The target is a DUF1499 domain-containing protein from Marinicauda, possibly just one domain of it: MTDRPFPLDFSSFTPDPKPRTWLVLPSDFEADAEPDETSSWFEADPQTVLEAFIGAGLDDKRTQLVRRDGLQAELMQKSAIFGFRDYITVEAVSSGAGSQLAVYSRAMVGHWDMNVNKKRVRAWLDETVSRIGAQALGSAK

The starting binder is a nanobody (VHH), numbered sequentially along its chain: QVQLVESGGGLVQVGGSLRLSCVVSGSVSDIIYTGWYRQAPGKRREMVADIFDSGTAFYAGSVKGRFTISRDNAKKTSYLQMNNVKPEDTGVYYCRLRSDDDYWGQGTQVTVSS

Predicted starting complex, target first:
């Protein structure tokens, strides 16, 4: 049993330093950690975008919803051969008339994840855009 | 133990309407969403609509504005109202219920004739 914090405080947590993670943060989000990628902007309220992301994840193979509270959720995906568990924590954040996402995807074992977490997050974000039905807008004021 | 039974499929003319129903038998806890997926011959199964436990609904772009998903929790039933159908809506429509487990119905055929 691991002690994964939930809810995760995206402003103050320290990501795993091993190269087996992917961190996305909203633009202008004040956080101690440096993100690997800045979130696109979604033309929908935070609950809607969060649920679109949950749906995107649950359409991927071997994925389950572990827990959710408010605007934060945690998903888990098992690897195909050994059943190793990767965890994906997501929070939807209001941004103007829409929303952005904070996403932390990480492997729990191994040193290097062969970019699995990066590929997963980008795939789930692409599907989130599709489910929202609006093109993500970049640097909106 | 858990079964999903679709009904309401059939032949419909272009521009017409159909209402699909999916009745859930058995007990399922912690439902995240229910949905409708479809598969045309030679194509991958695609999401048509999902409705979350919150009541929030999502639609594929190809059906937005024409189809409406809804749910009656007392009857353990989800519905897909299909309006202004087009030939590309032809396919087998599957009900899905997602919890910790992933449940699928056996499908109901919808055929849109011109």
């Amino acid at each position: 049993m691991t002690d994964r914090p939930f809810p995760l405080d995206f402003s103050s947590f320290t990501p795993d330093p091993k190269p087996r993670t992917w961190l996305v943060l909203p633009s202008d989000f004040e956080a101690d950690a440096e993100p690997d990628e800045t979130s696109s902007w979604f033309e929908a309220d935070p609950q809607t975008v969060l649920e679109a992301f949950i749906g995107a994840g649950l359409d991927d193979k071997r994925t389950q919803l572990v827990r959710r509270d408010g605007l934060q959720a945690e998903l888990m995906q098992k690897s195909a051969i050994f059943g190793f568990r990767d965890y994906i924590t997501v929070e939807a954040v209001s941004s103007g008339a829409g929303s952005q996402l904070a996403v932390y995807s990480r492997a729990m074992v191994g040193h290097w994840d062969m970019n699995v977490n990066k590929k997963r997050v980008r795939a789930w974000l692409d599907e989130t855009v599709s489910r929202i039905g609006a093109q993500a807008l970049g640097s909106a004021k | 133990q858990v079964q999903l039974v679709e009904s309401g499929g059939g032949l419909v003319q272009v521009g017409g309407s159909l209402r699909l129903s999916c009745v859930v038998s058995g007990s399922v806890s912690d439902i995240i969403y229910t949905g409708w997926y479809r598969q045309a011959p030679g194509k991958r199964r695609e999401m048509v609509a999902d409705i979350f436990d919150s009541g929030t609904a999502f639609y594929a772009g190809s059906v937005k504005g024409r189809f409406t998903i809804s749910r009656d929790n007392a009857k353990k039933t989800s519905y897909l109202q299909m309006n202004n159908v087009k030939p590309e809506d032809t396919g087998v429509y599957y009900c899905r219920l997602r919890s910790d487990d992933d449940y699928w119905g056996q499908g109901t055929q919808v055929t849109v004739s011109s």

Every structure and every effect on binding here comes from computer prediction rather than measurement.

## Step 1: D53P+D100V

The binder's Asp53, in CDR2, forms a salt bridge with target Arg68 but also sits near the like-charged Glu51. Asp100, in CDR3, grazes target Gln64 and Leu65. In this model, D53P+D100V appears to leave the binder better at binding the target, and the pair enters the parent sequence, the best design so far.

Pro53 has no lasting contact, and Val100 only brushes target Gln64. Relieving the repulsion may outweigh losing the salt bridge, but neither replacement can be credited alone.

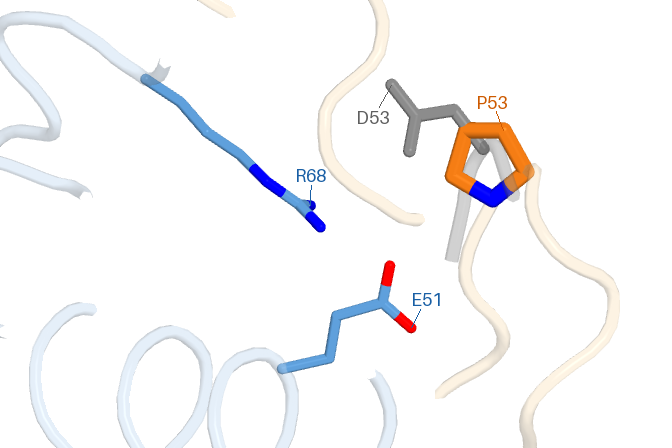
D53P beside target Glu51 and Arg68, with the old side chain in gray, the new one in orange and target residues in blue. Here and below, any dashes link polar atoms that lie close in one sampled model; only those that persist from model to model count as bonds in the text.

## Step 2: R98L

In CDR3, Arg98 rests against target Leu58 and hydrogen-bonds to the backbone of Thr63. Introducing R98L is predicted to lower binding, so Arg98 stays.

Leu98 touches target Leu58 and Leu65 but cannot make that hydrogen bond, which probably matters more. Binder Met47 and Thr56 also lose contact with target Arg131 and Thr48, respectively.

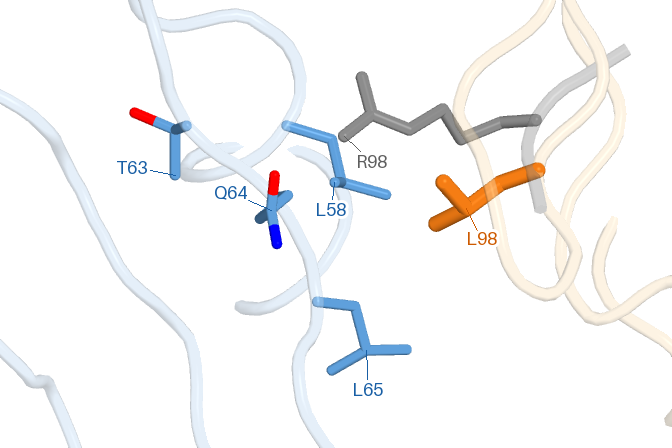
R98L with target Leu58, Thr63, Gln64 and Leu65.

## Step 3: D50Y

Asp50 in CDR2 forms a salt bridge with target Arg131, though it lies near the target's Asp59. With D50Y, computed affinity decreases, and the replacement is dropped.

Tyr50 meets target Gly55 and Arg131 and hydrogen-bonds to the latter. A neutral bond seems a poor substitute for the charge pair.

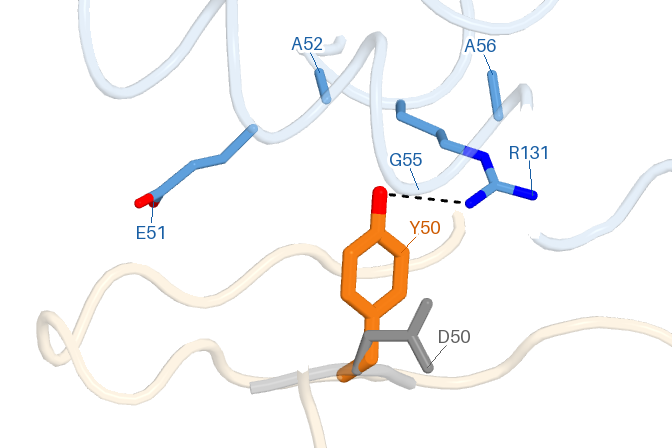
D50Y with target Gly55 and Arg131.

## Step 4: Y59G

Tyr59 in CDR2 only skims target Ser130. In this model, Y59G leaves the binder about equally good at binding, and the parent sequence is unchanged.

The binder shifts, Gly59 grazes target Ala134, and binder Lys64 gains a hydrogen bond to the backbone of target Gly133. The tyrosine apparently adds little to the interface.

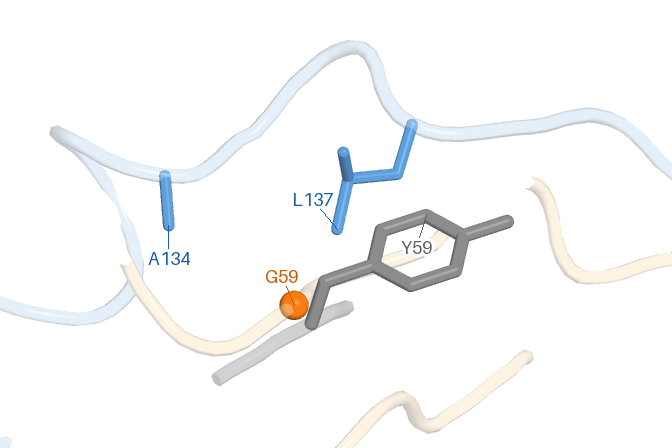
Y59G near target Ala134 and Leu137.

## Step 5: F58Y

Phe58 in CDR2 nestles among the target's helical residues Thr48, Glu51, Ala52 and Arg131. Introducing F58Y is expected to lower binding sharply, so Phe58 stays.

The model cannot place this variant reliably. The site may have neither room nor a partner for the added hydroxyl.

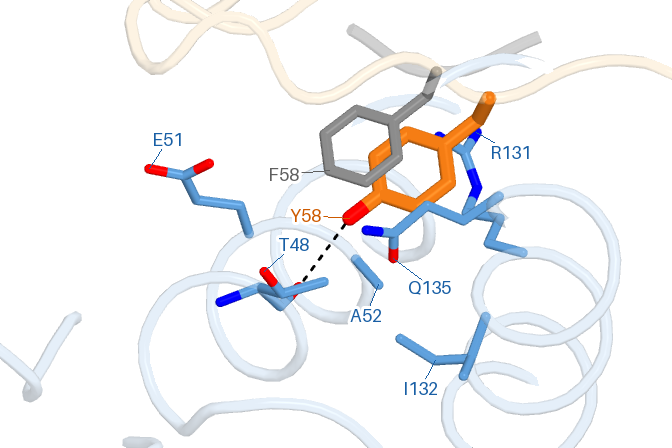
F58Y with target Thr48, Glu51, Ala52 and Arg131.

## Step 6: F52L

Another CDR2 ring, Phe52, lies against Glu51 and Ile54 on a target helix. As a result of F52L, predicted affinity falls steeply, and the replacement is discarded.

No dependable binding mode emerges. Leucine is also hydrophobic, so the ring's broad, flat shape may be what counts.

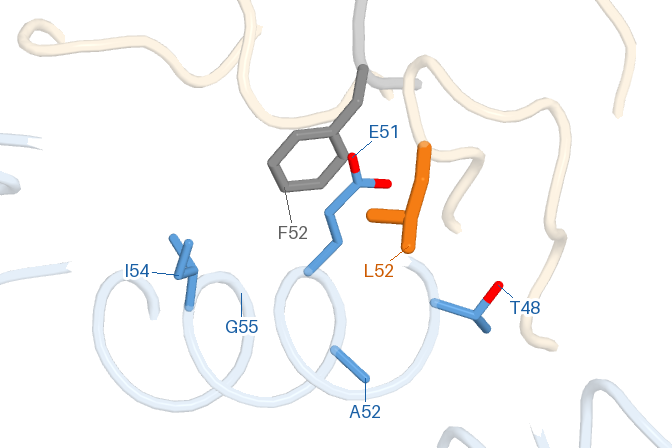
F52L with target Glu51, Ile54 and Gly55.

## Step 7: F52Y+R96M

This step changes Phe52, which covers target Glu51 and Ile54, along with CDR3's Arg96, which forms a salt bridge with target Asp59 and a hydrogen bond to the Leu58 backbone. In this model, F52Y+R96M appears to make binding much worse, and neither is kept.

The complex is too uncertain to read contacts from. Methionine cannot reproduce arginine's polar bonds, but the tyrosine's hydroxyl could also be responsible.

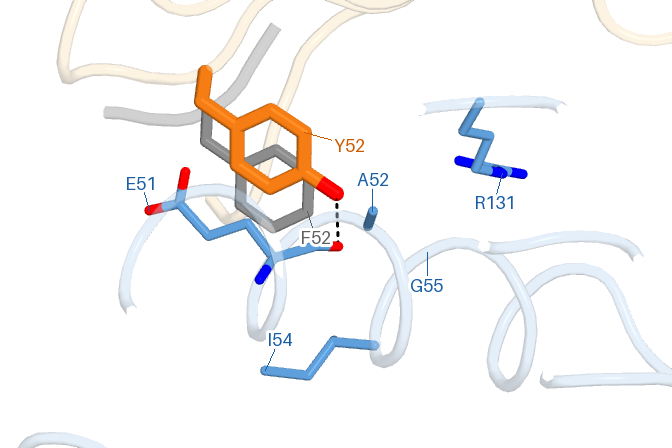
F52Y with target Glu51, Ile54 and Gly55.

## Step 8: F58W+Y59H

In CDR2, Phe58 touches target Thr48, Glu51, Ala52 and Arg131, while Tyr59 hardly reaches Ser130. Introducing F58W+Y59H is predicted to lower binding greatly, so the parent sequence stands.

Trp58 keeps those neighbors and adds target Ile132, while His59 makes no consistent contact. Binder Arg98 gains a hydrogen bond to the target's Leu58 backbone, and binder Met47 leaves target Arg131. The contacts do not explain so large a drop. The bigger ring may fit badly, but its effect is not isolated.

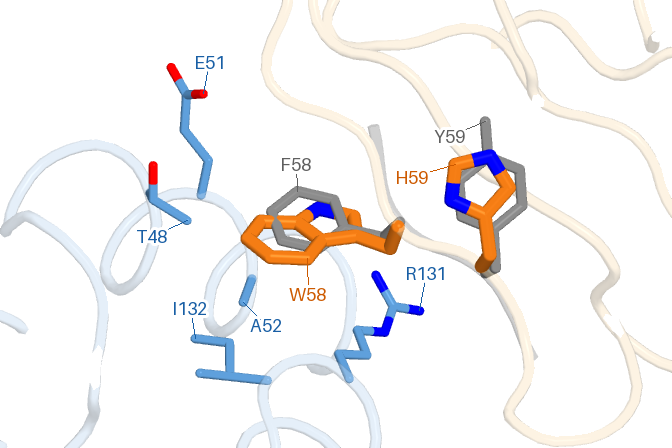
F58W+Y59H with target Thr48, Glu51, Ala52, Arg131 and Ile132.

## Step 9: F52R

Binder Phe52 offers a nonpolar face to target Glu51 and Ile54. With F52R, modelled affinity decreases heavily, and Phe52 stays.

The model finds no convincing arrangement. Arginine could in principle pair with target Glu51, but a flexible, charged side chain probably cannot replace the ring's fit.

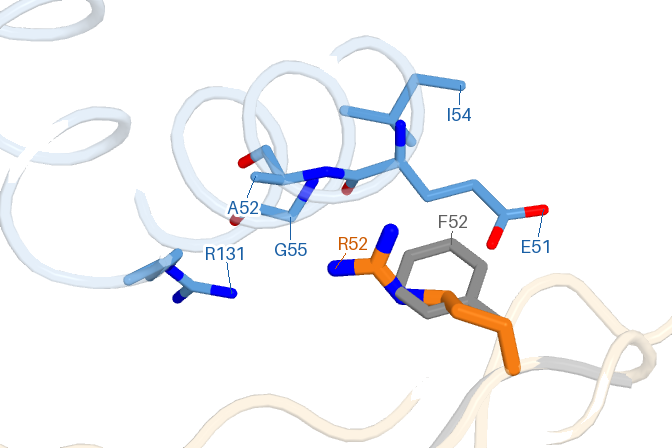
F52R laid onto the parent sequence's pose, with target Glu51, Ile54 and Arg131.

## Step 10: F52T

Here the binder's ring over target Glu51 and Ile54 gives way to a small polar side chain. In this model, F52T leaves the binder far worse at binding, and it is not kept.

Thr52 touches and hydrogen-bonds to target Glu51 but misses Ile54. Binder Tyr33 now reaches target Ile54 and bonds to the backbones of Glu51 and Gly55, while binder Ile32 loses target Leu58 and Leu65. The new polar bonds seem not to repay the lost hydrophobic contact.

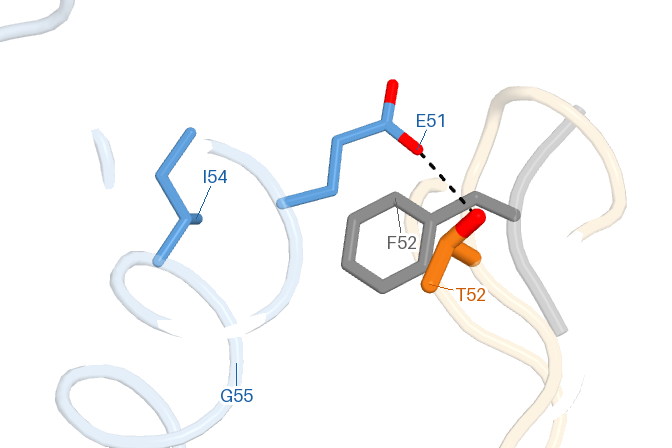
F52T with target Glu51, Ile54 and Gly55.

## Step 11: I32E+Y59M

Ile32 in CDR1 sits against target Leu58 and Leu65, and binder Tyr59 lightly touches target Ser130. Introducing I32E+Y59M is expected to lower binding substantially, so both are dropped.

Glu32 only grazes target Leu65 and Arg68, and Met59 has no stable partner. The binder shifts, and its Arg96 and Arg98 find new backbone bonds. However, framework Tyr37 and Met47 lose target Asp59 and Arg131, respectively, and binder Arg44 nears the like-charged target Lys61. Since position 59 tolerated glycine, a charge facing the leucines is the likelier cause, though it is not isolated.

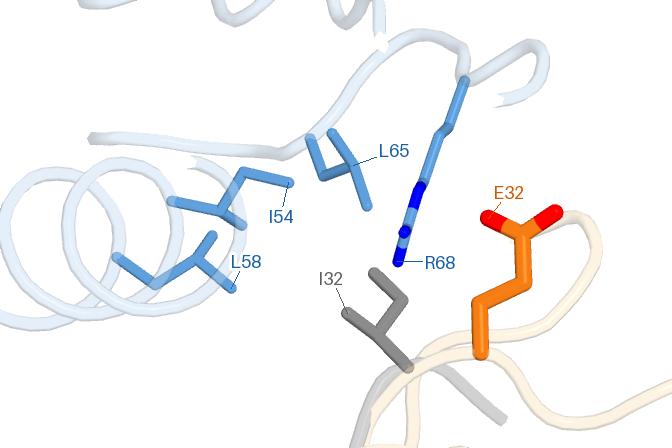
I32E with target Leu58, Leu65 and Arg68.

## Step 12: F58M

Binder Phe58 fills the space by target Thr48, Glu51, Ala52 and Arg131. As a result of F58M, predicted affinity drops a long way, and the parent sequence remains.

No trustworthy complex results. Flexible methionine may be unable to fill the site as the rigid ring does.

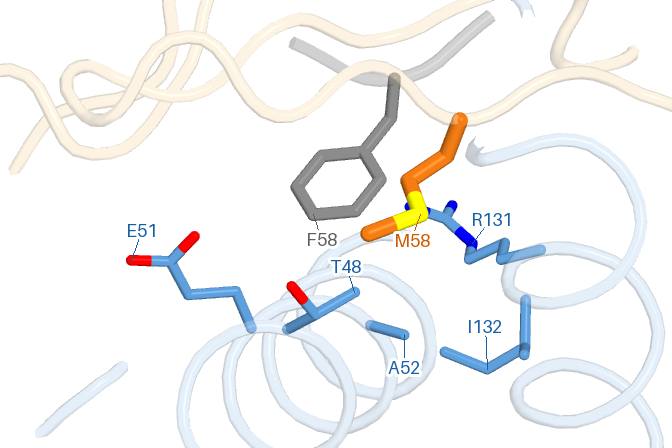
F58M with target Thr48, Glu51, Ala52 and Arg131.

## Step 13: Y33F

Tyr33 in CDR1 leans on target Leu58. In this model, Y33F appears to leave the binder better at binding, and it joins the parent sequence.

Phe33 keeps that contact, and binder Arg98 gains a hydrogen bond to target Gln64. The hydroxyl had no evident partner in the parent sequence, so removing it may make the ring easier to bury.

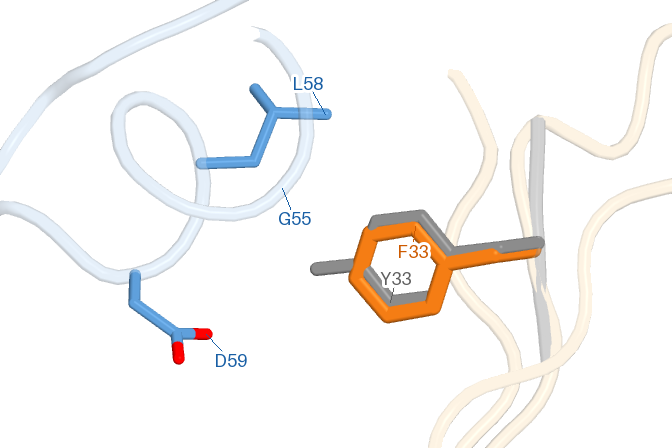
Y33F with target Gly55, Leu58 and Asp59.

## Step 14: S54T

Ser54 in CDR2 hydrogen-bonds to target Glu51. Introducing S54T is predicted to leave binding essentially intact, and the parent sequence keeps serine.

Thr54 preserves the bond and rests against target Gln47 and Glu51. Binder Lys64 picks up target Ala134, while binder Thr56 loses its hydrogen bond to target Glu51. Gains and losses may simply cancel.

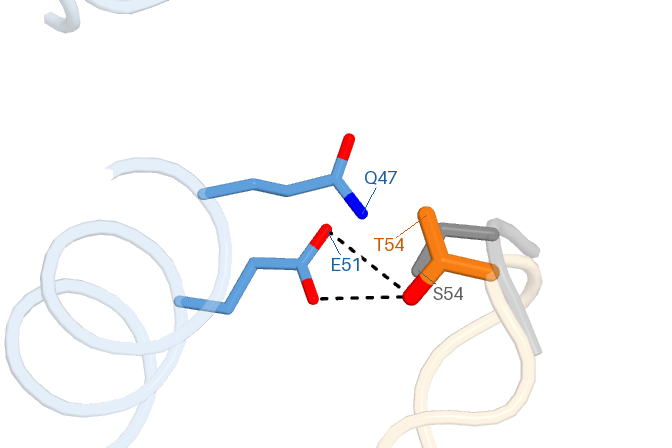
S54T with target Gln47 and Glu51.

## Step 15: T56I

Thr56 in CDR2 touches target Thr48 and hydrogen-bonds to Glu51. With T56I, computed affinity increases, and the replacement is carried forward.

Ile56 gives up the hydrogen bond but lies against both Gln47 and Thr48 on the target helix. The wider nonpolar contact probably pays, especially as binder Ser54 still bonds to target Glu51.

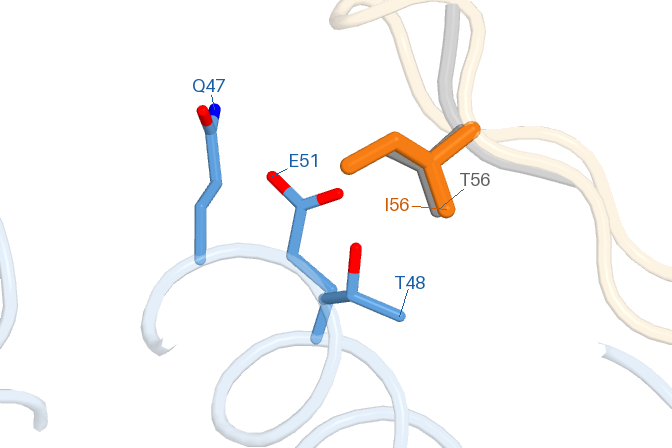
T56I with target Gln47, Thr48 and Glu51.

## Step 16: S54E

Binder Ser54 still lends its hydroxyl to target Glu51. In this model, S54E appears to leave the binder worse at binding, so serine stays.

Glu54 loses the hydrogen bond and puts a negative charge beside target Glu51. Repulsion is a likely reason, consistent with neutral threonine being tolerated.

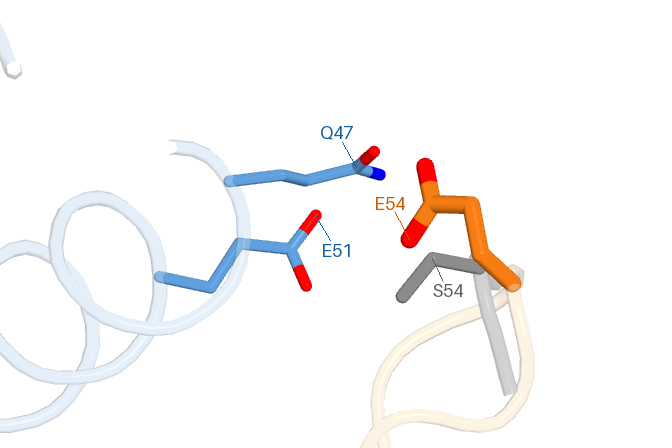
S54E with target Gln47 and Glu51.

## Step 17: F58L

Binder Phe58 continues to span target Thr48, Glu51, Ala52 and Arg131. Introducing F58L is expected to lower binding, and it is not adopted.

Leu58 of the binder retains only target Ala52. Binder Phe52 slips off target Ile54, though binder Arg98 gains a bond to the target's Leu58 backbone. Leucine seems to underfill a site that suits phenylalanine's particular shape.

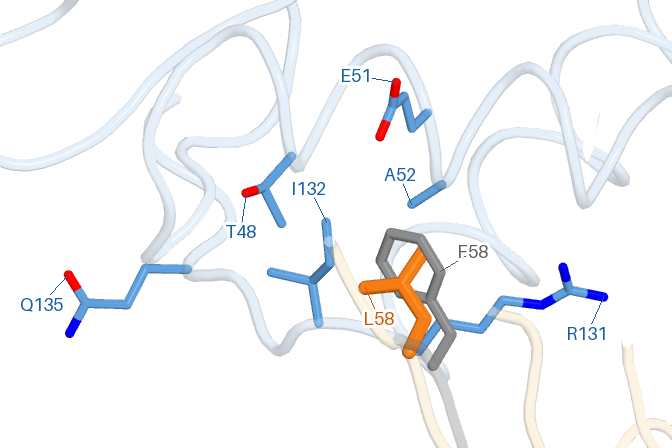
F58L with target Thr48, Glu51, Ala52 and Arg131.

## What this target wants

The best design carries Y33F+D53P+T56I+D100V and is predicted, with a confidently modelled interface, to bind far better than the start: QVQLVESGGGLVQVGGSLRLSCVVSGSVSDIIFTGWYRQAPGKRREMVADIFPSGIAFYAGSVKGRFTISRDNAKKTSYLQMNNVKPEDTGVYYCRLRSVDDYWGQGTQVTVSS

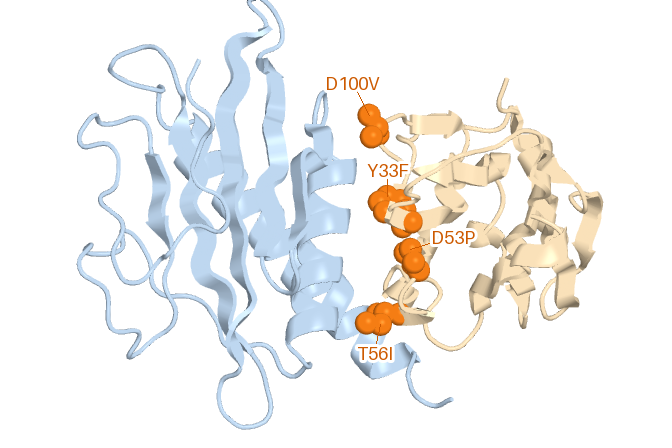
The final complex, with the target in pale blue, the binder in pale orange and side chains that differ from the start as orange spheres.

The predictions favor phenylalanine at binder positions 52 and 58, lying against the target helix that carries Glu51. Every variant altering either ring fares worse, even with another hydrophobic side chain. They also favor nonpolar side chains at binder positions 32 and 33, facing target Leu58, and at 56, against target Gln47 and Thr48.

Around these, the model favors keeping the polar anchors: binder Asp50 with target Arg131, binder Tyr37 and Arg96 with target Asp59, and binder Arg98 with target Thr63 and Gln64. Tyr37 is never varied, and Ile32 and Arg96 change only alongside other replacements, so their roles are less certain. Binder position 54 suits a small hydroxyl side chain, while 59 appears to contribute little.

The predictions argue against negative charge beside target Glu51 or the Leu58 and Leu65 patch, and against trading the Asp50 salt bridge or the Arg98 backbone bond for extra nonpolar contact.